Scientist: This site on an ArsR family transcriptional regulator from Pseudomonadota mixes greasy helical surfaces with an arginine and a cysteine-rich tail. How can an antibody Fv cover the hydrophobic parts while satisfying the polar groups?

The target is: MDTKQTLAALAALAQESRLAVFRLLVQAGPTGLAASKIGEQLAIAPSSLSFHLKELSHAGLIVSRQEGRFVIYSADTGTMHGLIGFLTENCCGGGTC

The starting Fv, numbered sequentially along each chain, is: VH: EVQLVQSGAEVKKPGSSVKVSCKASGGTFSLSVISWVRQAPGQGLEWMGGILIILGFTNYAQKFQGRVTITADESTSTAYMELSSLRSEDTAVYYCARKSITVPGEISWGQGTLVTVSS VL: NFMLTQPHSVSESPGKTVTISCTRSSGSFGKNSAYWYQQRPGSAPTTVIYRNSNRASGVPDRFSGSIDSSSNSASLTISGLKTEDEADYYCQSGDVSQRARVFGGGTKLTVL

In silico complex, binder last:
């Protein structure tokens, strides 16, 4: 990730609810979660959650796909590994702790 | 300095599970990678996996994929490692280790937890 | 996955210098830093070297780490050997692309 992409990702995560949403999607892995499940697990109202998901998507942190009637969200693999590399570059040689 | 205190020794039967805890004190828990390493009697060190706390990102050694689960509880500054479907060859001392993501070279080890798997 | 190969044992007299090798089977140390750990009998490991050549806090300057890219190996060098250096020594490295970490088999250092 270049510096501009990194700053955009960090800015999107600099909010308690957005960080919680992103962490939940990291834990869910490639399977992802529907918005209703995210809101249920984090106790976030649907309108607020929609705004957070938009901000995370705009920053490149999450992606979505259609499964039947549901939109499923998951962490963007490339952006996630780029962010892990940035956070661990000084301790672990870029993500291999 | 960061100290890691692990849960006590356990004796388990084959086929069961064990969950070992690792409580951190000092430092900033969320700014850590917590790794789990085991050592069978008379053997070398073996990496099992780790967690980057702030993102909740876990990574597991292929040998343990599907049997190991690493989690963390930030409210108690405690990491956990659960190993399922235990066999006699899982008898080992289990260590946690913490690396700071912000202070290079700040690395701590827990005292180890003996897990014995026997009939 | 890749392997890290260490000699099973090394020995040397007090005051002398010993070098413990750690050879990587695939990938390189370039992006995958080497770490060195010391383990005395009955004790938890302690960190000696992090990120190829940096000494952990409290580690004497007679301990040093290095990388040789041409042989794809890391080395731990201990000069001015003391009897207290008698321990097992493990190297560790990772592979960013495989998201795996591996320990070497360990080297028993005897100070005669």
């Amino acid at each position: 990730m270049d510096t501009k992409q990194t700053l955009a990702a960090l800015a999107a995560l600099a909010q308690e609810s957005r960080l919680a949403v992103f962490r939940l999607l990291v834990q869910a892995g490639p399977t992802g979660l529907a918005a209703s499940k995210i809101g249920e697990q984090l106790a976030i109202a649907p309108s607020s959650l929609s705004f957070h998901l938009k901000e995370l998507s705009h920053a490149g942190l999450i992606v979505s796909r259609q499964e039947g009637r549901f939109v499923i969200y998951s962490a963007d693999t490339g952006t996630m590994h780029g962010l892990i590399g940035f956070l661990t570059e000084n301790c672990c040689g870029g993500g291999t702790c | 300095e960061v100290q890691l205190v692990q849960s006590g020794a356990e004796v388990k039967k084959p086929g069961s599970s064990v969950k070992v805890s690792c409580k951190a004190s000092g430092g900033t828990f969320s700014l850590s990678v917590i790794s789990w390493v085991r050592q069978a009697p008379g053997q070398g060190l073996e990496w099992m996996g780790g967690i980057l706390i702030i993102l909740g990102f876990t990574n597991y050694a292929q040998k343990f994929q599907g049997r190991v689960t690493i989690t963390a509880d930030e409210s108690t500054s405690t990491a956990y490692m659960e190993l399922s479907s235990l066999r006699s060859e899982d008898t080992a001392v289990y260590y946690c280790a913490r690396k700071s993501i912000t202070v290079p070279g700040e690395i701590s080890w827990g005292q180890g937890t003996l897990v014995t798997v026997s009939s | 996955n890749f392997m890290l190969t260490q000699p099973h044992s090394v020995s040397e007299s007090p005051g002398k210098t010993v070098t413990i090798s750690c050879t990587r089977s695939s990938g390189s140390f370039g992006k995958n830093s080497a770490y060195w750990y010391q383990q005395r009998p009955g004790s938890a490991p302690t960190t000696v070297i992090y990120r190829n050549s940096n000494r952990a806090s409290g580690v004497p300057d007679r301990f040093s780490g290095s990388i040789d890219s041409s042989s794809n190996s890391a080395s731990l060098t201990i000069s001015g050997l003391k009897t207290e250096d008698e321990a097992d020594y493990y190297c560790q490295s990772g592979d960013v692309s495989q998201r795996a970490r591996v320990f070497g088999g360990g080297t028993k250092l005897t100070v005669l």

Colleague: Every structure and binding effect here is a computer prediction, not a measurement. Initially, heavy L52, L55 and F57 cover the target's helices, heavy E74 pairs with target R23, and the light chain meets the tail. I label antibody residues heavy or light; the rest are the target's.

Scientist: What does the first round, heavy S35A+G56I in CDR-H1 and CDR-H2, do?

Colleague: It is predicted to bind better and becomes the incumbent. Heavy I56 packs against R23 and Q27, which glycine only grazes, while heavy 35 stays marginal. The added surface may outweigh two lost light-chain hydrogen bonds, though neither mutation is isolated.

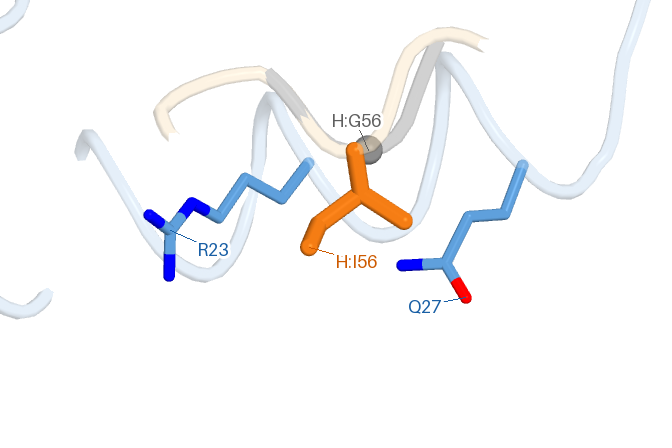
Heavy G56I beside R23 and Q27, with the old residue gray, the new orange and the target blue. In every panel, a dashed line is a polar contact in that particular model; some don't hold up in repeat predictions, and the text doesn't count them.

Scientist: And heavy L55W, in CDR-H2?

Colleague: It ranks far lower. Leucine nestles against F22, L83 and L87, whereas the tryptophan variant cannot be placed reliably. The indole may be too large.

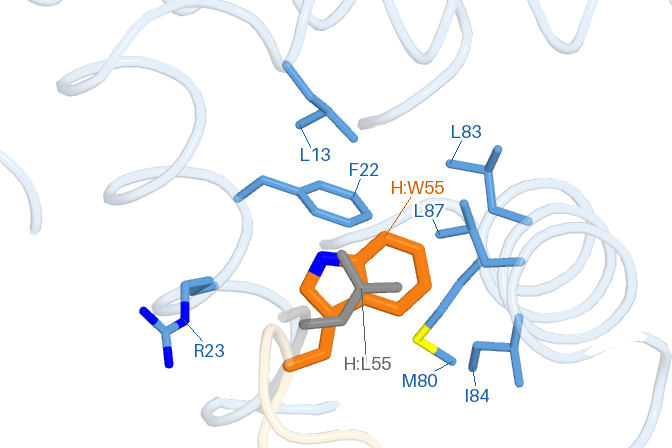
Heavy L55W near F22, L83 and L87.

Scientist: What about heavy L55F + light R99K, the latter in CDR-L3?

Colleague: Predicted affinity decreases. Phenylalanine adds L13 and L19 to leucine's contacts, but lysine loses arginine's hydrogen bond to H81, and light-chain contacts with T96 thin out. Either mutation could be responsible.

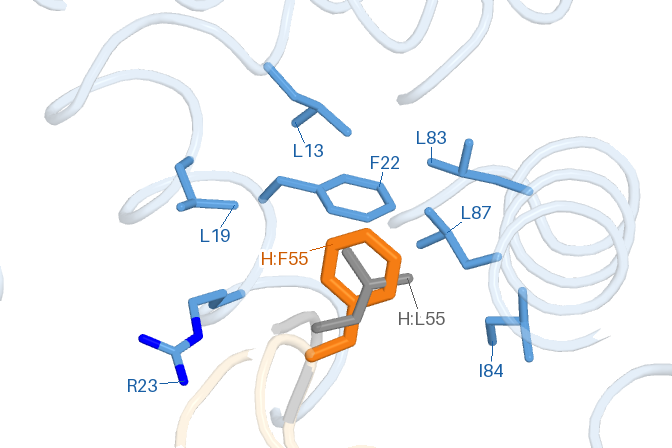
Heavy L55F among L13, L19, F22, L83 and L87.

Scientist: How does heavy L52I+F57I, within CDR-H2, fare?

Colleague: It is predicted to bind worse. Both positions keep their partners, and heavy I52 adds L87, but the antibody shifts, gaining polar contacts while losing packing against C97 and Q27. Shape may matter beyond hydrophobicity.

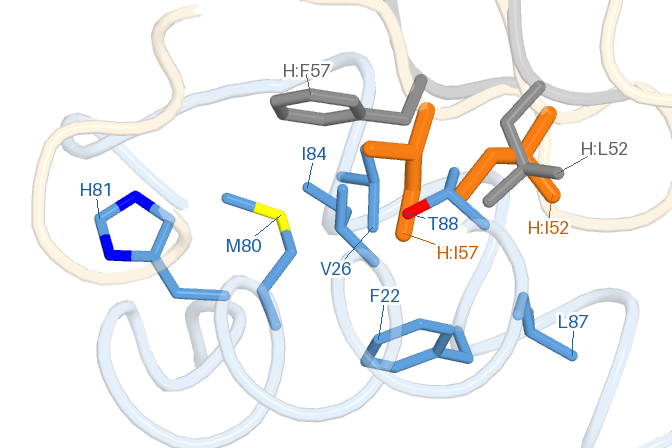
Heavy L52I+F57I near V26, M80, I84, L87 and T88.

Scientist: Light K31R, in CDR-L1?

Colleague: That is predicted to be neutral, so lysine stays. Either cationic side chain merely brushes G93.

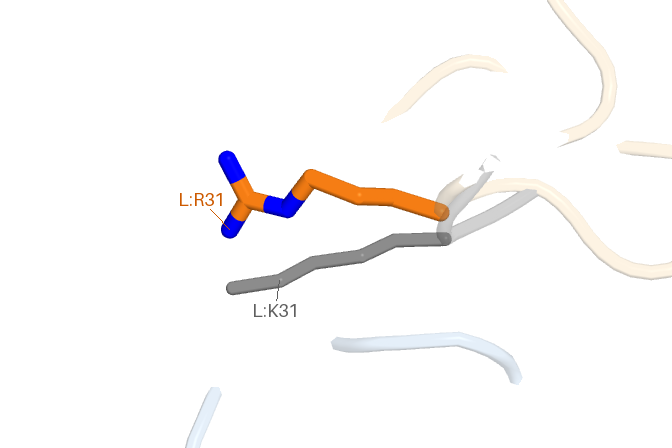
Light K31R, with no target residue close enough to draw.

Scientist: What happens with heavy A35T + light Y35A, in each chain's first CDR?

Colleague: Predicted affinity increases, and both carry forward. Threonine's hydroxyl bonds to the C97 backbone, which alanine's methyl cannot do. The tyrosine's hydrogen bond to C91 disappears, but light R51 now reaches C91, G93 and the E89 backbone, perhaps using the vacated room. The credit cannot be divided.

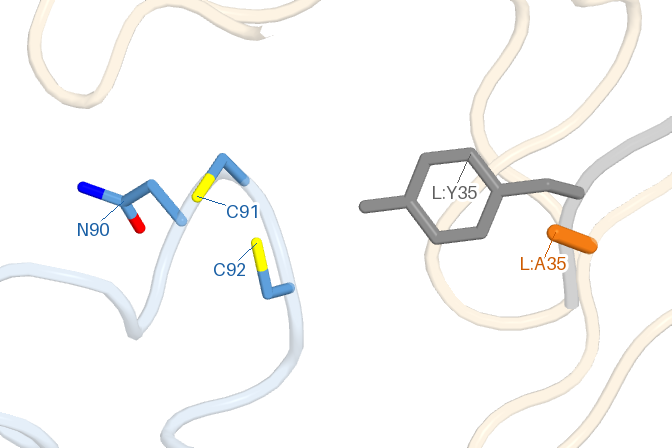
Light Y35A beside N90, C91 and C92.

Scientist: And heavy K99W + light R101W, in the third CDRs?

Colleague: The pair ranks lower. Heavy W99 gains packing against C91 and C92, but light W101 gives up arginine's hydrogen bond to T96 and its packing against T96 and C97. The tail may prefer a flexible hydrogen-bond donor.

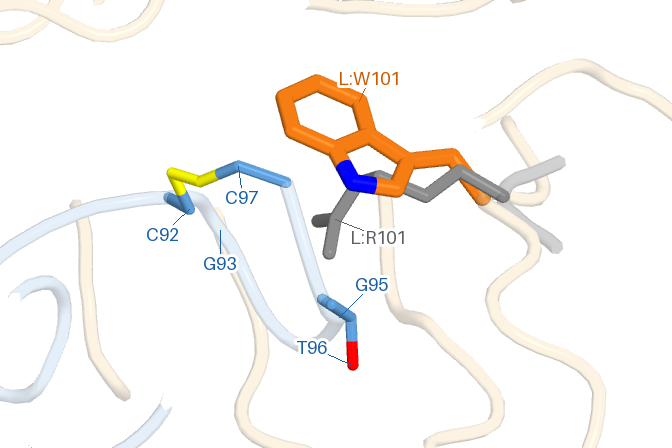
Light R101W near G93, T96 and C97.

Scientist: What does heavy I56Y do?

Colleague: It is predicted to be beneficial and joins the incumbent. Tyrosine lies against R23 and Q27 just as isoleucine does, so the contacts alone don't explain the gain. An aromatic face plausibly suits their flat guanidinium and amide groups.

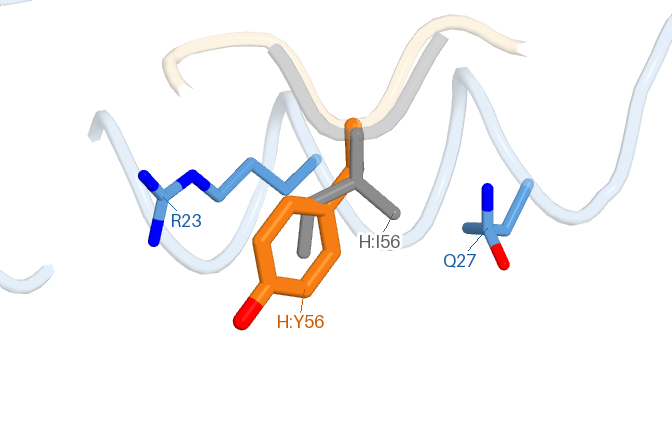
Heavy I56Y beside R23 and Q27.

Scientist: Then heavy Y56G + light R99K?

Colleague: Predicted affinity decreases sharply. Glycine forfeits the packing against R23 and Q27, and lysine only skims H81 and T96, where arginine rests. Both losses may count.

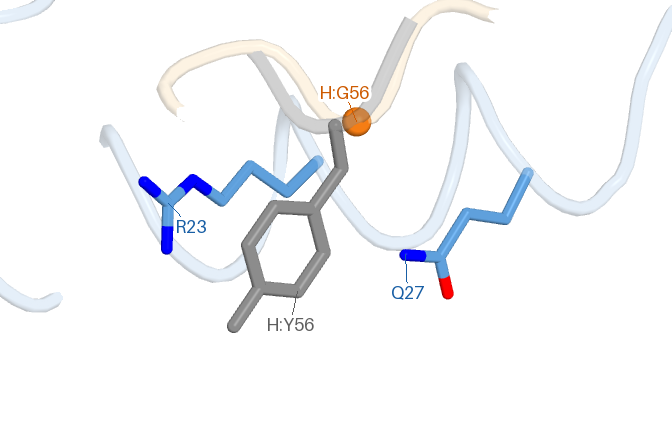
Heavy Y56G beside R23 and Q27.

Scientist: And heavy T35S+Y56G?

Colleague: This ranks far lower too. Serine preserves the hydrogen bond to C97, while glycine again leaves R23 and Q27 largely uncovered. The missing ring is the likeliest common cause in these two rounds.

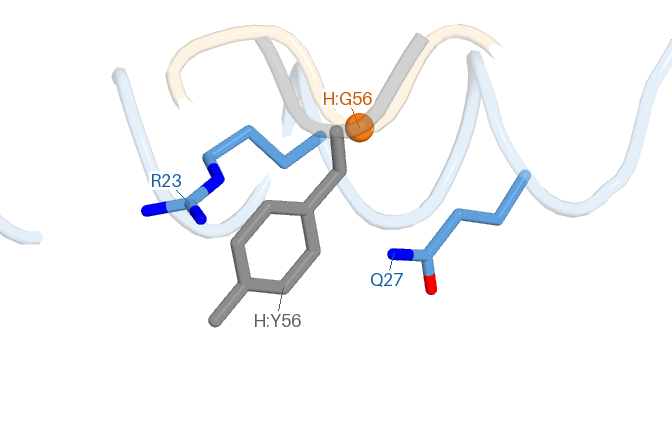
Heavy Y56G with target R23 and Q27.

Scientist: What of heavy I54V+I101Y, in CDR-H2 and CDR-H3?

Colleague: It is predicted to bind much worse. Valine keeps the backbone hydrogen bond to R23, and tyrosine keeps L87 while adding C91. However, heavy L52 loses L87 and heavy F57 loses H81, suggesting a disturbed fit nearby.

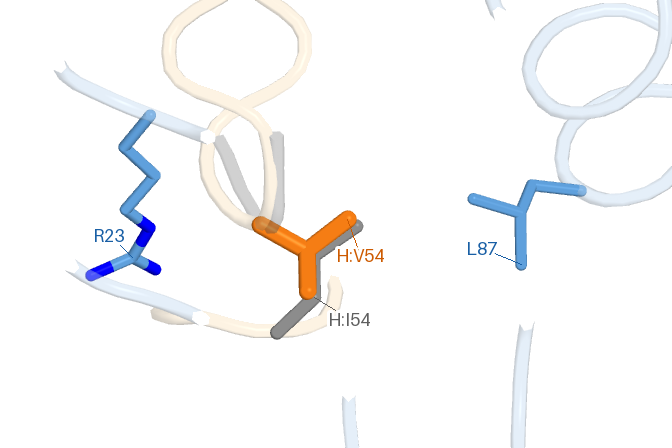
Heavy I54V near R23 and L87.

Scientist: Heavy F57R + light R101M?

Colleague: They are predicted to be strongly deleterious, and no dependable pose emerges. One puts charge where phenylalanine covers V26, M80, H81 and I84; the other removes a hydrogen-bond donor to T96. Both seem chemically mismatched.

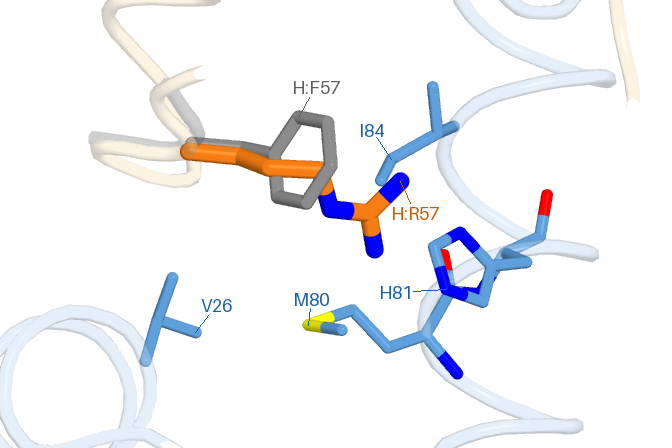
Heavy F57R, overlaid on the earlier pose, near V26, M80, H81 and I84.

Scientist: How about heavy V33E + light R51L, in CDR-H1 and CDR-L2?

Colleague: The variant ranks much lower. Glutamate adds a hydrogen bond to C97, but leucine, though still against N90 and C91, loses arginine's bond to the E89 backbone. Heavy L52 and F57 also lose L87 and V26, respectively, so new tail contacts may come at the helices' expense.

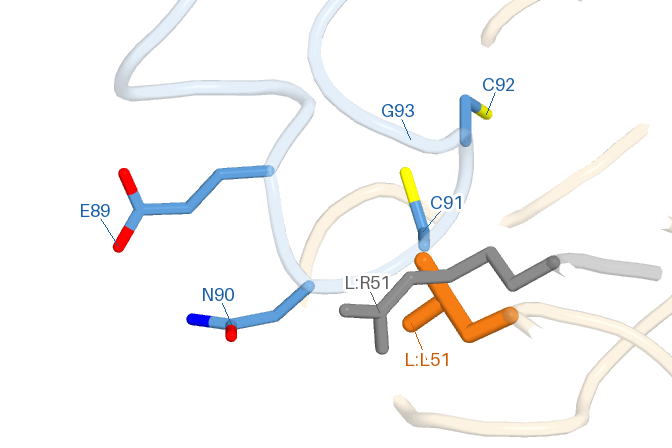
Light R51L beside E89, N90 and C91.

Scientist: And heavy I53D+I101A, in CDR-H2 and CDR-H3?

Colleague: A large decrease in predicted affinity follows. Aspartate adds a salt bridge to R23, and alanine touches L10 as well as L87, but the antibody sits differently. Those gains may not compensate for leaving the earlier arrangement.

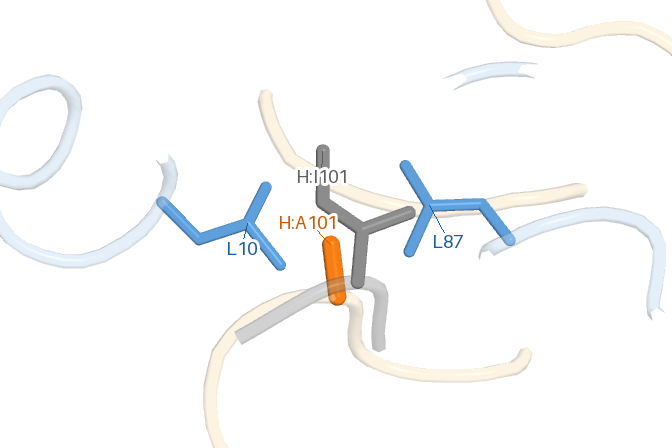
Heavy I101A near L10 and L87, with the old binder overlaid on the new pose.

Scientist: What comes of heavy Y56T+I101W?

Colleague: It ranks far below the incumbent, with its placement uncertain. Threonine offers R23 and Q27 less surface, and tryptophan might crowd L87, but both explanations are conjecture.

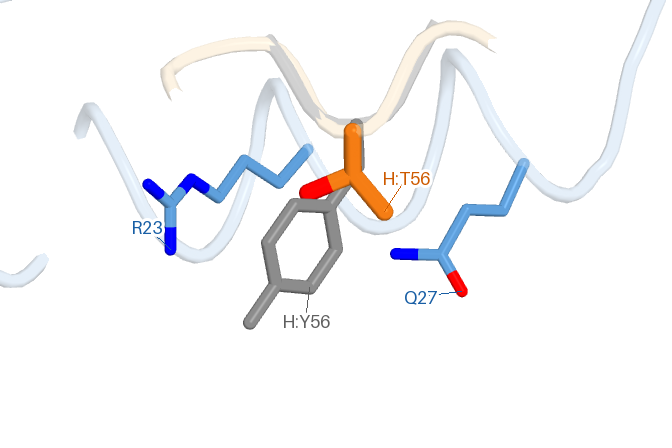
Heavy Y56T beside R23 and Q27.

Scientist: Heavy L55M+S100K, the latter in CDR-H3?

Colleague: Binding is predicted to be much worse. Methionine retains leucine's partners and adds L13, while lysine, like serine, hardly meets C91. Neighbouring contacts are both gained and lost, leaving the size of the drop unexplained.

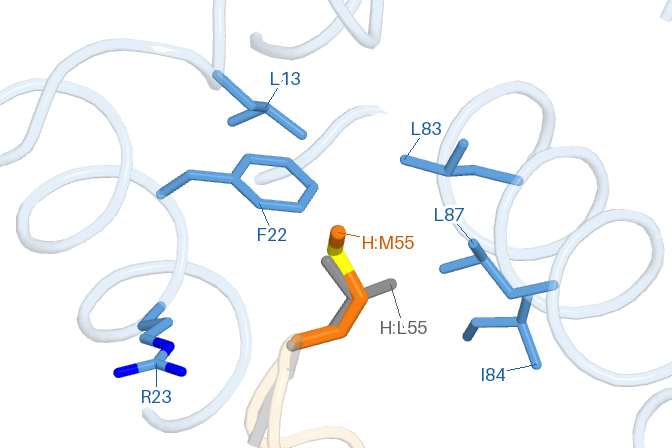
Heavy L55M among L13, F22, L83 and L87.

Scientist: How does heavy T35A+I53F compare?

Colleague: It is predicted to be highly deleterious. Alanine loses the hydrogen bond to C97, and light R101 loses its bond to T96. Phenylalanine merely keeps the backbone bond to R23. This fits a useful hydroxyl at heavy 35, although the ring may also cost something.

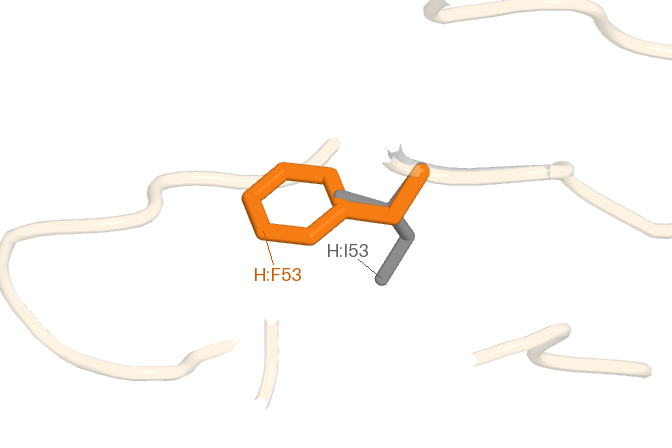
Heavy I53F, with no target residue close enough to draw.

Scientist: And heavy I54M+F57N?

Colleague: That ranks far lower, without a trustworthy pose. Small, polar asparagine probably replaces phenylalanine poorly against V26, M80 and I84, though methionine's share is unknown.

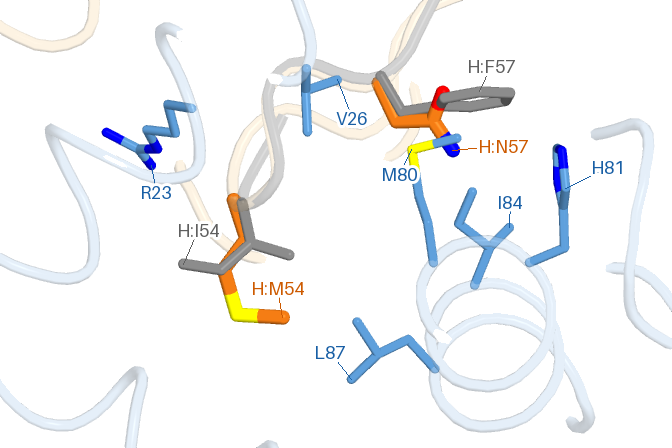
Heavy I54M+F57N, overlaid on the earlier pose, near R23, V26, M80 and I84.

Scientist: Which design is best overall?

Colleague: The incumbent carrying heavy S35T + heavy G56Y + light Y35A. It is predicted to bind far better than the start, with a confidently modelled interface.

Its sequence is: VH: EVQLVQSGAEVKKPGSSVKVSCKASGGTFSLSVITWVRQAPGQGLEWMGGILIILYFTNYAQKFQGRVTITADESTSTAYMELSSLRSEDTAVYYCARKSITVPGEISWGQGTLVTVSS VL: NFMLTQPHSVSESPGKTVTISCTRSSGSFGKNSAAWYQQRPGSAPTTVIYRNSNRASGVPDRFSGSIDSSSNSASLTISGLKTEDEADYYCQSGDVSQRARVFGGGTKLTVL

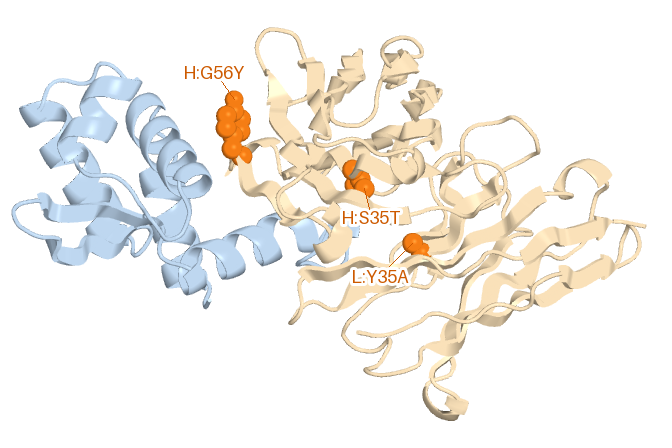
The final complex, with the target pale blue, the binder pale orange and the mutated side chains as orange spheres.

Scientist: So what does this target want from a binder?

Colleague: The predictions favor closely fitting hydrophobic side chains on the helices: heavy L55 against F22, L83 and L87, heavy F57 over V26, M80, H81 and I84, and heavy L52 and I101 around L87. At R23, they favor an aromatic heavy 56, alongside the heavy E74 salt bridge and backbone hydrogen bonds from heavy 53 and 54. Toward the tail, they favor threonine at heavy 35 paired with a small light 35, and arginines at light 51, 99 and 101.

They disfavor tryptophan at heavy 55 and, on the evidence of paired mutations, glycine at heavy 56, polar residues at heavy 57, resizing heavy I101 and replacing those arginines. Extra contacts tend not to help when established ones are lost or the pose moves.